# Mutating a nanobody against ubiquitin-like protein 3

The target is mouse ubiquitin-like protein 3: MSSHVPADMINLRLILVSGKTKEFLFSPNDSASDIAKHVYDNWPMDWEEEQVSSPNILRLIYQGRFLHGNVTLGALKLPFGKTTVMHLVARETLPEPNSQGQRNREKTGESNCC

The starting binder is a nanobody (VHH): EVQLVESGGGLVKPGGSLRLSCAASGFTISDYFMAWFRQAPGKEREFVSAIIPDDLEKYARSVKGRFTISRDNAKNSLYLQMNSLRAEDTAVYYCAAIDPRRINYYYGGINYWGQGTLVTVSS

Here is the predicted structure of the unmutated complex.
């Protein structure tokens, strides 16, 4: 259904690694962080299994690369009036230590090894 | 031409382990998101695990803590170590690849599938 993407907006189809998708409209001035916050605040009902605890852990991936939070859609020169596909993923792990120097499990960030 | 060939499936008792392999050809797996899906009899194909950029690993809740995904870029291969297997893990397991530049959203974003390898967990 749906149809027309306004001439001054960008339609993003966000895909989860599980294969679920949802479309959202954004302006060229929206940054990756703005997008993550908007999606968190408007979380689709059928994405319940993938629900996250904070927008701060959501990341966008475009053309195989994570977007910095301050990158705007306008900076990516995405086409207006067409759909652009990105992955939305959650990064729930603690910041990774400098190269896995080998460590027992820690109480926080339990997926430290393997 | 892209090919994904799974191996390592078989019959195993509950509590046992198996290691699945997926040999990729026609592309470099480090450029792709790589994933495992499974399909049990009478059920829809479901997500199991994936490796995405920065080697971030994602797992379905039903397998987290028991399964470990990994890859070997030099061998262009993806692996799934399955421990503490249960009867509900019985399924055909599929290797999957997602080209982040050519996402095909009609198929849940998966560009390529392997033929599958059968894992049966039974006493």
């Amino acid at each position: 259904m749906s149809s027309h993407v306004p001439a001054d907006m960008i339609n993003l189809r966000l895909i989860l690694v599980s294969g679920k998708t949802k479309e959202f409209l954004f302006s060229p001035n929206d940054s990756a962080s703005d997008i993550a916050k908007h999606v968190y605040d408007n979380w689709p009902m059928d994405w319940e299994e993938e629900q996250v605890s904070s927008p701060n852990i959501l990341r966008l991936i475009y053309q195989g690369r994570f977007l910095h939070g301050n990158v705007t859609l306008g900076a990516l020169k995405l086409p207006f009036g067409k759909t652009t596909v990105m992955h939305l993923v959650a990064r729930e792990t603690l910041p990774e230590p400098n190269s896995q120097g080998q460590r027992n499990r820690e109480k926080t960030g339990e997926s430290n090894c393997c | 031409e892209v090919q994904l060939v799974e191996s390592g499936g078989g019959l195993v008792k509950p509590g046992g382990s198996l290691r699945l392999s997926c040999a990729a050809s026609g592309f470099t797996i480090s450029d792709y998101f790589m994933a495992w899906f499974r399909q049990a009899p009478g059920k829809e194909r479901e997500f199991v695990s994936a490796i995405i950029p920065d080697d971030l690993e994602k797992y379905a809740r039903s397998v987290k803590g028991r399964f470990t995904i990994s890859r070997d870029n030099a061998k262009n291969s993806l692996y799934l170590q399955m421990n503490s297997l249960r009867a509900e893990d019985t399924a055909v397991y599929y290797c999957a690849a997602i080209d982040p530049r050519r996402i095909n959203y009609y198929y849940g974003g998966i560009n390529y599938w392997g033929q599958g390898t059968l894992v049966t967990v039974s006493s």

The site lies mostly on the target's β-strands and adjoining loops, where hydrophobic V17, I61, F66, V85 and V89 mix with polar R13, Q63, H87 and R91. The binder meets it with F33 in CDR1, with I52, P53, L56 and K58 in CDR2, with P100, R101, I103 and Y105 in CDR3, and with framework residues F47 and R61. Numbering runs sequentially along each chain and follows no antibody scheme.

Nothing here is measured in a lab: every structure and outcome is a computed prediction. Each mutant is built from, and compared with, the best design so far, which we call the parent sequence.

## 1. I103T/Y105S

The predicted effect of I103T/Y105S on affinity is detrimental. In CDR3, I103 rests on target V85 and H87. In a shifted pose, threonine leaves H87 for target Y62 and T84 and forms a backbone hydrogen bond with V85. Serine loses the hydrogen bond that Y105 makes to target R13. Either loss could be responsible.

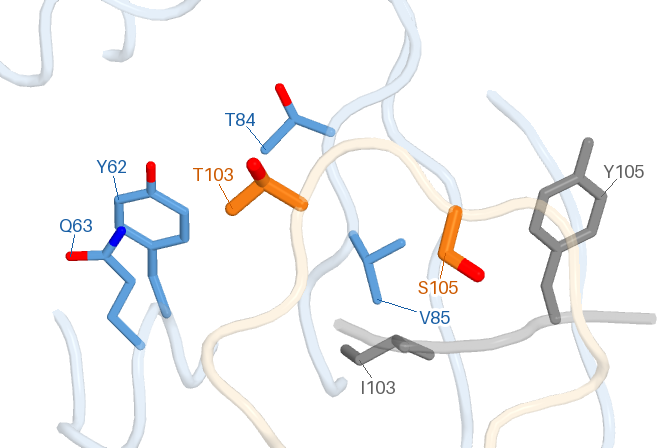
I103T/Y105S near target Y62, Q63, T84 and V85, with the old binder laid onto the new pose, old side chains gray, new ones orange and target residues blue. Each close-up shows one of several predicted models, with close polar atoms joined by dashes; a bond that most other predictions lack is treated as absent in the text.

## 2. P53L/K58Q

The P53L/K58Q mutant is predicted to bind the target far better, and it becomes the parent sequence. In CDR2, P53 touches target I61 and F66, while leucine also reaches G64 and R65. Q58 keeps lysine's contact with target V17 and its hydrogen bond to the A90 backbone. Better packing, release from proline's backbone constraint or removal of a charge could each help.

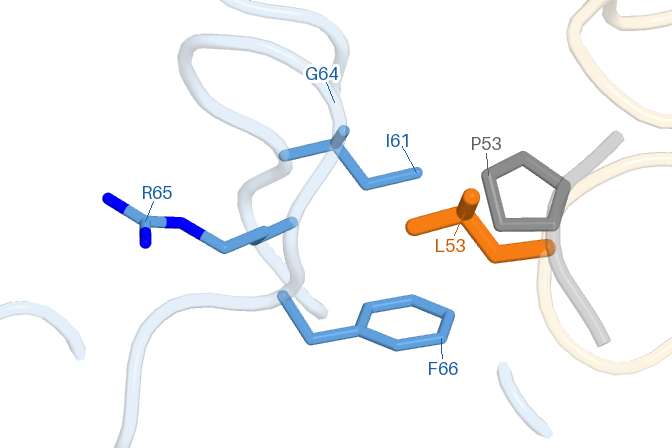
P53L beside target I61, G64, R65 and F66.

## 3. D54W/Y105M

With D54W/Y105M, modelled binding is on par with the parent sequence, which stays. Binder position 54 trades a salt bridge to target R91 for contacts with F66 and the C-terminal stretch from T108 to E110. In CDR3, M105 lies against target R13, I15, T21 and V85, where tyrosine only brushes the surface. The pose shifts, and the added contact brings no net gain.

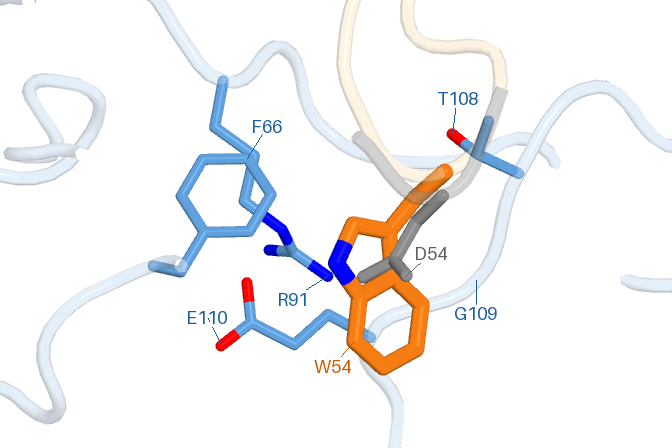
D54W with target F66, R91, T108, G109 and E110.

## 4. Y105S/Y106H

The expected effect of Y105S/Y106H on affinity is slightly beneficial, and both mutations are carried forward. Y105 only grazes target R13 and V85 in the parent sequence, whereas serine hydrogen-bonds to R13. Binder position 106 has no lasting target contact before or after. The new bond is a plausible contributor, although the two mutations cannot be separated.

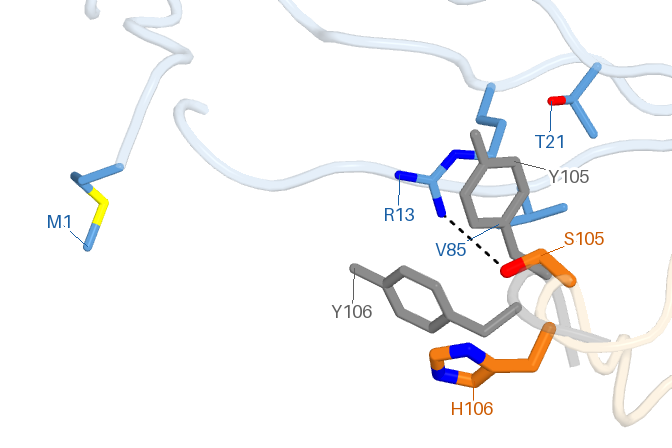
Y105S/Y106H with target M1, R13, T21 and V85.

## 5. I98Y/P100L

The I98Y/P100L mutant is expected to bind worse. In CDR3, Y98 exchanges a faint touch on target H87 for a hydrogen bond to the V17 backbone, and L100 sits on target G64 as proline does. The pose shifts, however, and binder I103 loses target I15, M86 and H87. The larger side chains may gain a bond at the cost of neighboring packing.

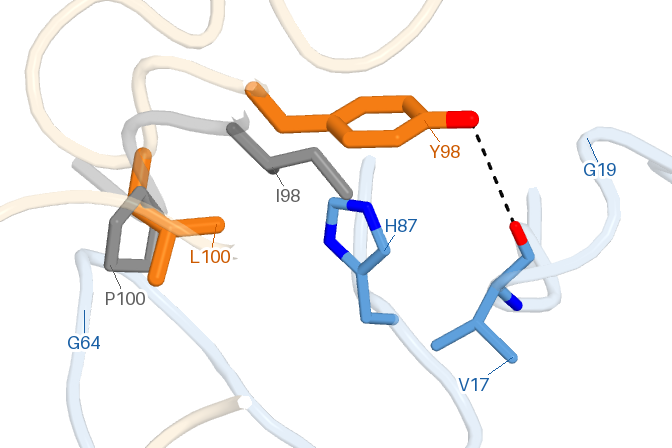
I98Y/P100L with target V17, G19, G64 and H87.

## 6. L53P/I103T

With L53P/I103T, predicted binding is far looser than for the parent sequence. Proline gives up target G64 and R65. Threonine exchanges isoleucine's packing on target I15, V85, M86 and H87 for contacts with Y62 and Q63 and a backbone hydrogen bond to V85. A small polar residue probably suits that largely hydrophobic patch poorly, though both mutations may contribute.

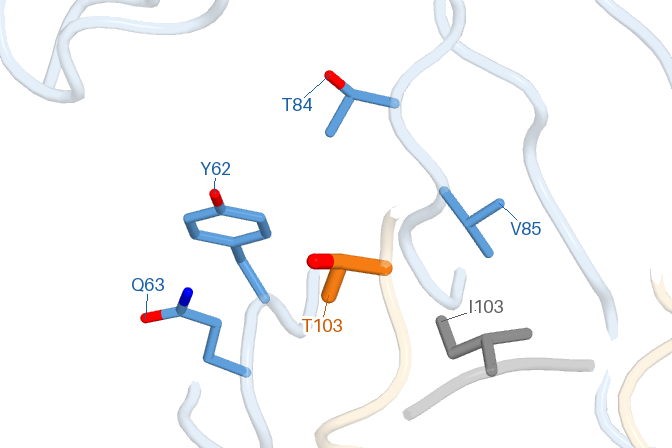
I103T near target Y62, Q63, T84 and V85, with the old binder laid onto the new pose.

## 7. R101Y/S105P

The computed effect of R101Y/S105P on affinity is detrimental. Y101 settles against target Q63 and G64, which arginine hardly reaches. Proline has no hydroxyl to keep serine's hydrogen bond to target R13, and nearby binder I103 slips off target I15 and M86. These CDR3 losses seem to outweigh whatever the tyrosine adds.

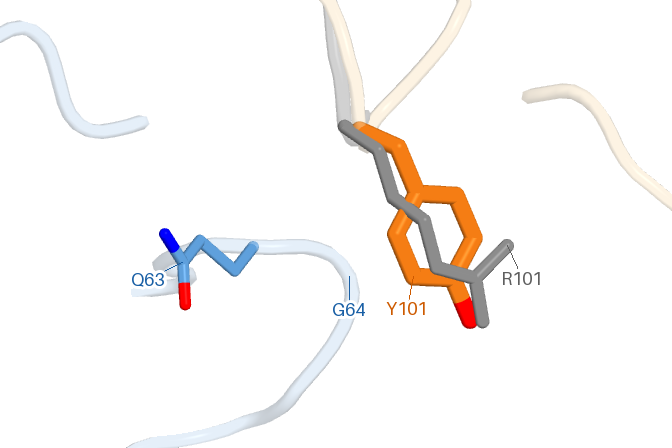
R101Y beside target Q63 and G64.

## 8. P100H/G108L

The P100H/G108L mutant is modelled as binding worse. Histidine only skims target G64 and H87, giving up proline's firmer seat on G64. L108, like the glycine it replaces, makes little contact. The pose moves, binder I103 loses target M86, and binder S105 loses its bond to target R13. Proline and glycine both influence loop shape, so CDR3 may be distorted.

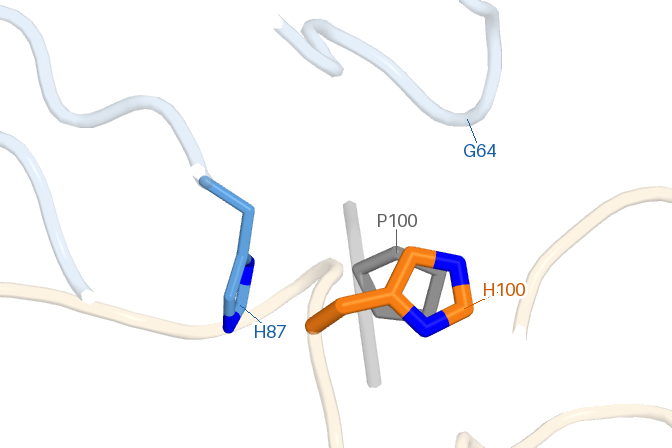
P100H beside target G64 and H87.

## 9. P100T/G109M

With P100T/G109M, the binder is expected to hold more loosely than the parent sequence. Threonine loses target G64, and methionine finds no stable partner where glycine lightly touches target I15. The pose shifts again, taking binder I103 off target I15 and V85. As in the previous mutant, the cost may come partly from disturbing other CDR3 contacts.

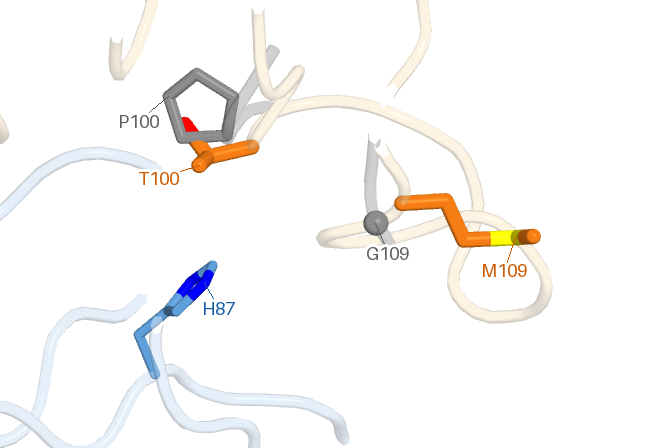
P100T/G109M with target H87, the old binder superimposed on the new pose.

## 10. I52L/Q58Y

The predicted effect of I52L/Q58Y on affinity is strongly detrimental. Leucine loosens the contact that I52 makes with target V89. Y58 keeps glutamine's interactions and adds packing against target V89 and A90, but the pose shifts and binder L53 loses target I61, G64 and R65. This suggests that CDR2 has little room to change shape here.

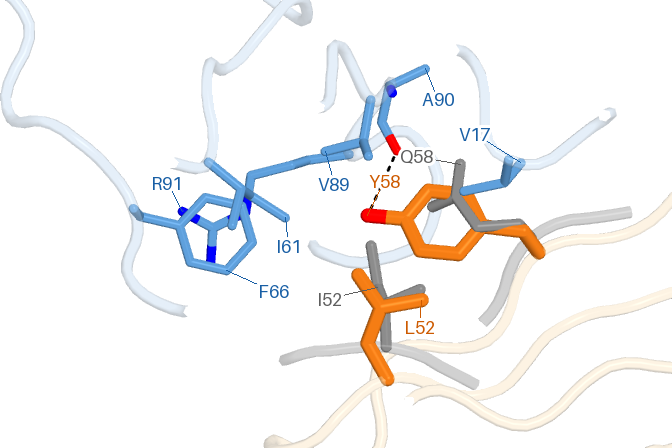
I52L/Q58Y with target V17, I61, F66, V89, A90 and R91.

## 11. L53P/R101Y

The L53P/R101Y mutant is predicted to bind far worse. Y101 again lies against target Q63 and G64, while P53 keeps only target I61 and F66. Binder I103 also loses target M86. Proline at 53 has now accompanied a large drop with two different partners, which makes it the leading suspect.

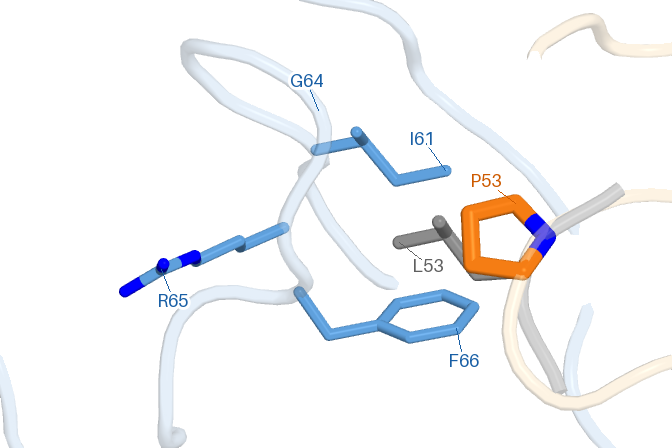
L53P beside target I61, G64, R65 and F66.

## 12. Y107R/I110V

With Y107R/I110V, computed binding is slightly tighter, and this mutant becomes the parent sequence. Neither CDR3 position holds a consistent contact with the target, before or after mutation. The contacts do not explain this small gain.

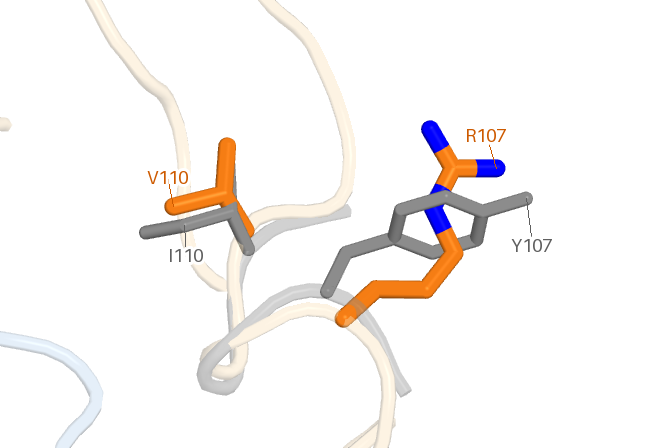
Y107R/I110V, with no target residue close enough to be drawn.

## 13. F33W/I103T

The expected effect of F33W/I103T on affinity is detrimental. In CDR1, tryptophan covers target I61 and H87 just as phenylalanine does. T103 keeps target V85 but loses I15, M86 and H87, and binder P100 comes off target G64. The result fits a need for hydrophobic bulk at 103, although a cost from the larger ring at 33 remains possible.

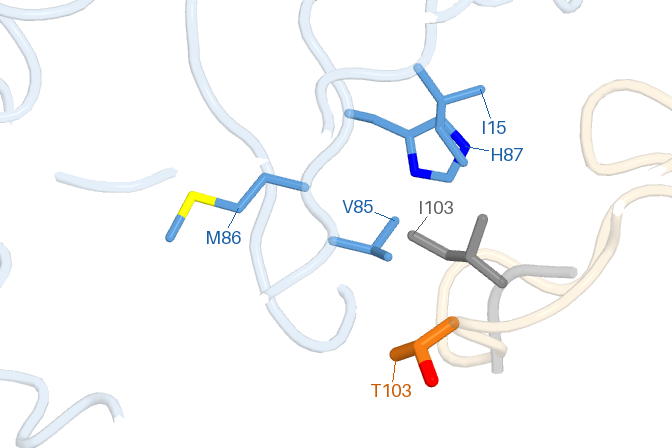
I103T with target I15, V85, M86 and H87.

## 14. Q58W/S105I

The Q58W/S105I mutant is expected to bind far worse. Tryptophan spreads across target L16, V17, E50, V52 and L88 through A90, and its hydrogen bond goes to the backbone of E50 instead of A90. Meanwhile binder L53 loses target G64 and R65, and binder D54 loses its salt bridge to target R91. Isoleucine at 105 cannot keep serine's bond to target R13. The broad new footprint apparently fails to repay these losses.

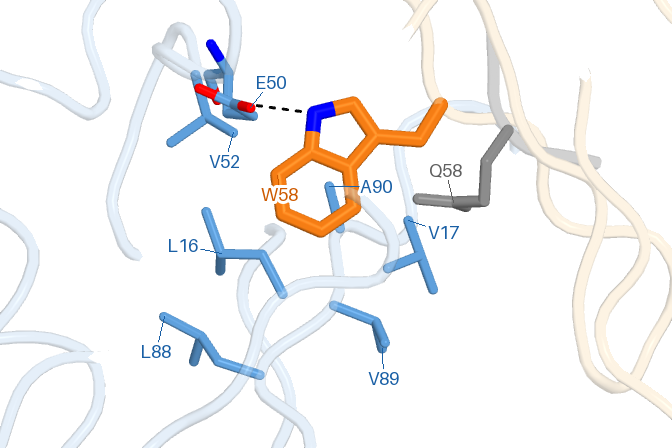
Q58W with target L16, V17, E50, V52, L88, V89 and A90.

## 15. L56W/I103H

With L56W/I103H, modelled binding is looser than for the parent sequence. W56 extends beyond leucine's contact with target R91 to R59, F66, V89 and A90, while the salt bridge from binder D54 disappears. H103 hydrogen-bonds to the backbone of target Q63 and V85 but leaves I15, M86 and H87. As with threonine, polar bonds seem a poor substitute for isoleucine's packing.

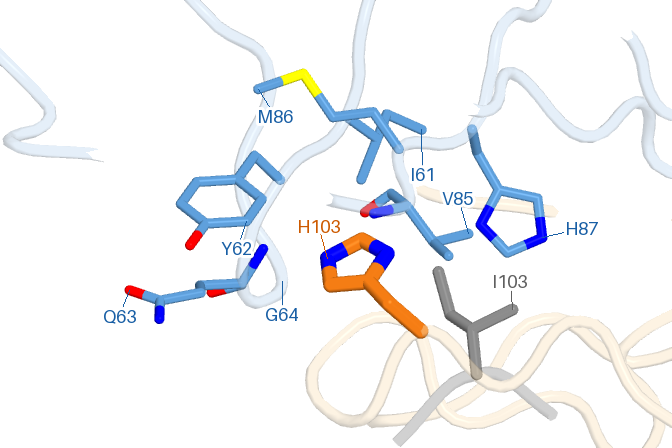
I103H with target I61 through G64 and V85 through H87.

## 16. I52V/L56E

The computed effect of I52V/L56E on affinity is strongly detrimental. E56 gains a salt bridge to target R91 and a hydrogen bond to T93, but the shorter V52 scarcely reaches target V89. Salt bridges near solvent often yield little net energy, so this one may not offset the lost hydrophobic packing. Both replacements of I52 weaken that contact, though neither is tested alone.

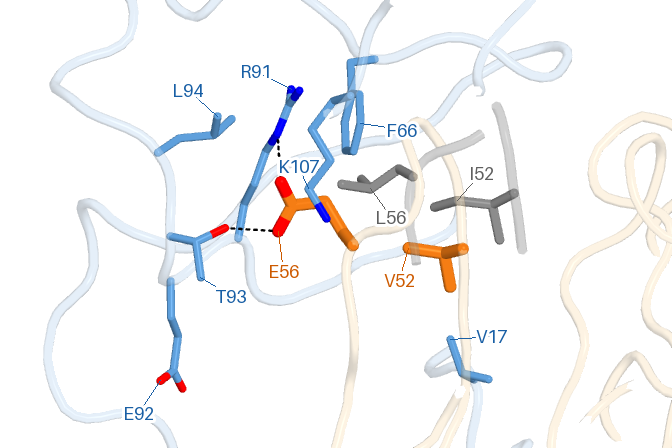
I52V/L56E with target residues including V17, F66, R91 and T93.

## 17. P100Y/R101Y

The P100Y/R101Y mutant is predicted to bind about equally well, so the parent sequence stays. Y100 preserves the contact with target G64. Y101 keeps target Q63 and adds G64 and S111, with a hydrogen bond to the S111 backbone. Unlike in the earlier mutants at position 100, binder I103 retains its packing, which may be why this pair is tolerated.

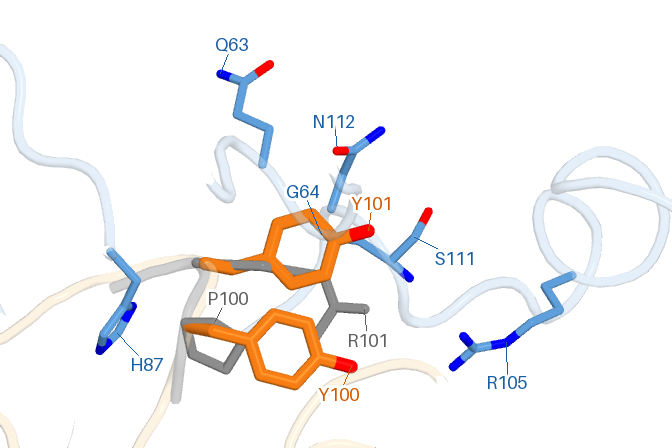
P100Y/R101Y near target Q63, G64, H87 and S111, with the old binder laid onto the new pose.

## 18. L53P/H106R

With L53P/H106R, predicted binding is looser than for the parent sequence. Proline once more loses target G64 and R65. H106 only brushes target R13, and arginine there brings a positive charge close to another positive charge. Repulsion could add to the apparent cost of proline.

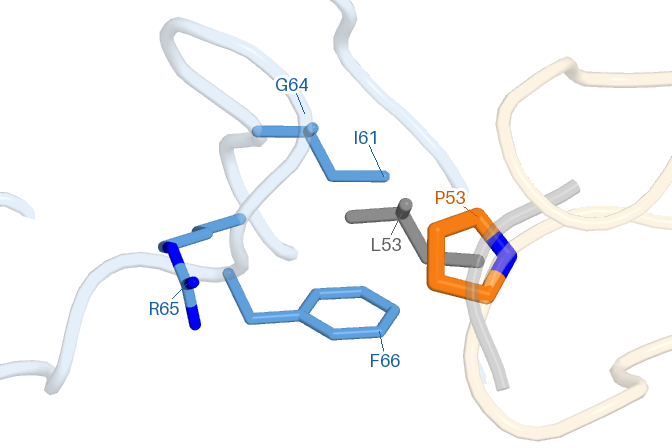
L53P with target I61, G64, R65 and F66.

## 19. L53A/S105N

No effect on affinity is expected from L53A/S105N, and the parent sequence stays. N105 rests against target R13 without serine's hydrogen bond. A53 touches only target I61 and F66, exactly as proline does, so the lost contacts with G64 and R65 cannot by themselves explain the proline mutants. Proline's constrained backbone may be the real problem, unless N105 is compensating here.

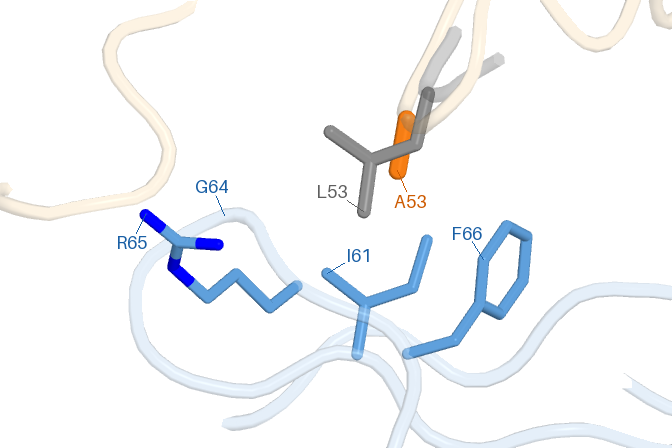
L53A beside target I61, G64, R65 and F66.

## What this target wants from a binder

The best design is mutant 12, which carries P53L/K58Q/Y105S/Y106H/Y107R/I110V. Its modelled interface is confident, and it is predicted to bind far better than the start, with P53L/K58Q supplying the largest step.

Its sequence is: EVQLVESGGGLVKPGGSLRLSCAASGFTISDYFMAWFRQAPGKEREFVSAIILDDLEQYARSVKGRFTISRDNAKNSLYLQMNSLRAEDTAVYYCAAIDPRRINSHRGGVNYWGQGTLVTVSS

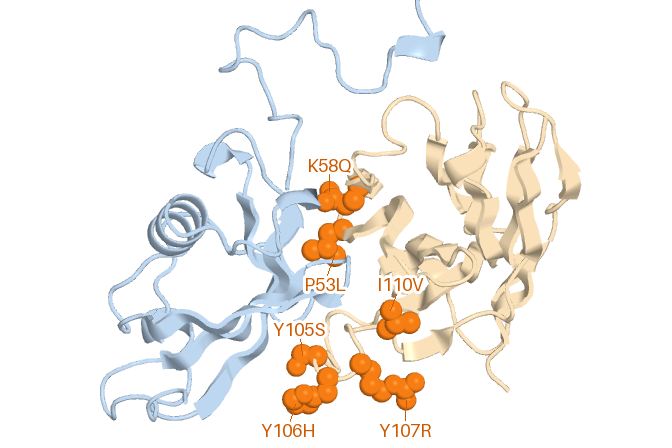
The final complex, with the target pale blue, the binder pale orange and side chains that differ from the start as orange spheres.

The predictions favor well-fitted hydrophobic side chains on the target's strands: binder I103 on target I15, V85, M86 and H87, binder I52 on target V89, and binder F33 on target I61 and H87. At binder position 53, facing target I61 and F66, they favor leucine over proline, and alanine appears tolerable. Since mutations always come in pairs, these preferences are inferences.

Around that core, the favored design places binder Q58 on target V17 and the A90 backbone, binder D54 and L56 at target R91, and binder P100 and R101 at target G64 and Q63. Binder S105 hydrogen-bonds to target R13, though that bond seems dispensable. The framework joins in too, with F37 and F47 at the target's V17–S18 loop and K64 paired with target E92.

The predictions disfavor mutants with proline at binder position 53, threonine or histidine at 103, leucine or valine at 52, or a large aromatic ring at 58. They also tend to disfavor CDR3 changes that pull I103 off its patch. Across these mutants, keeping the existing packing is predicted to matter more than adding new contacts.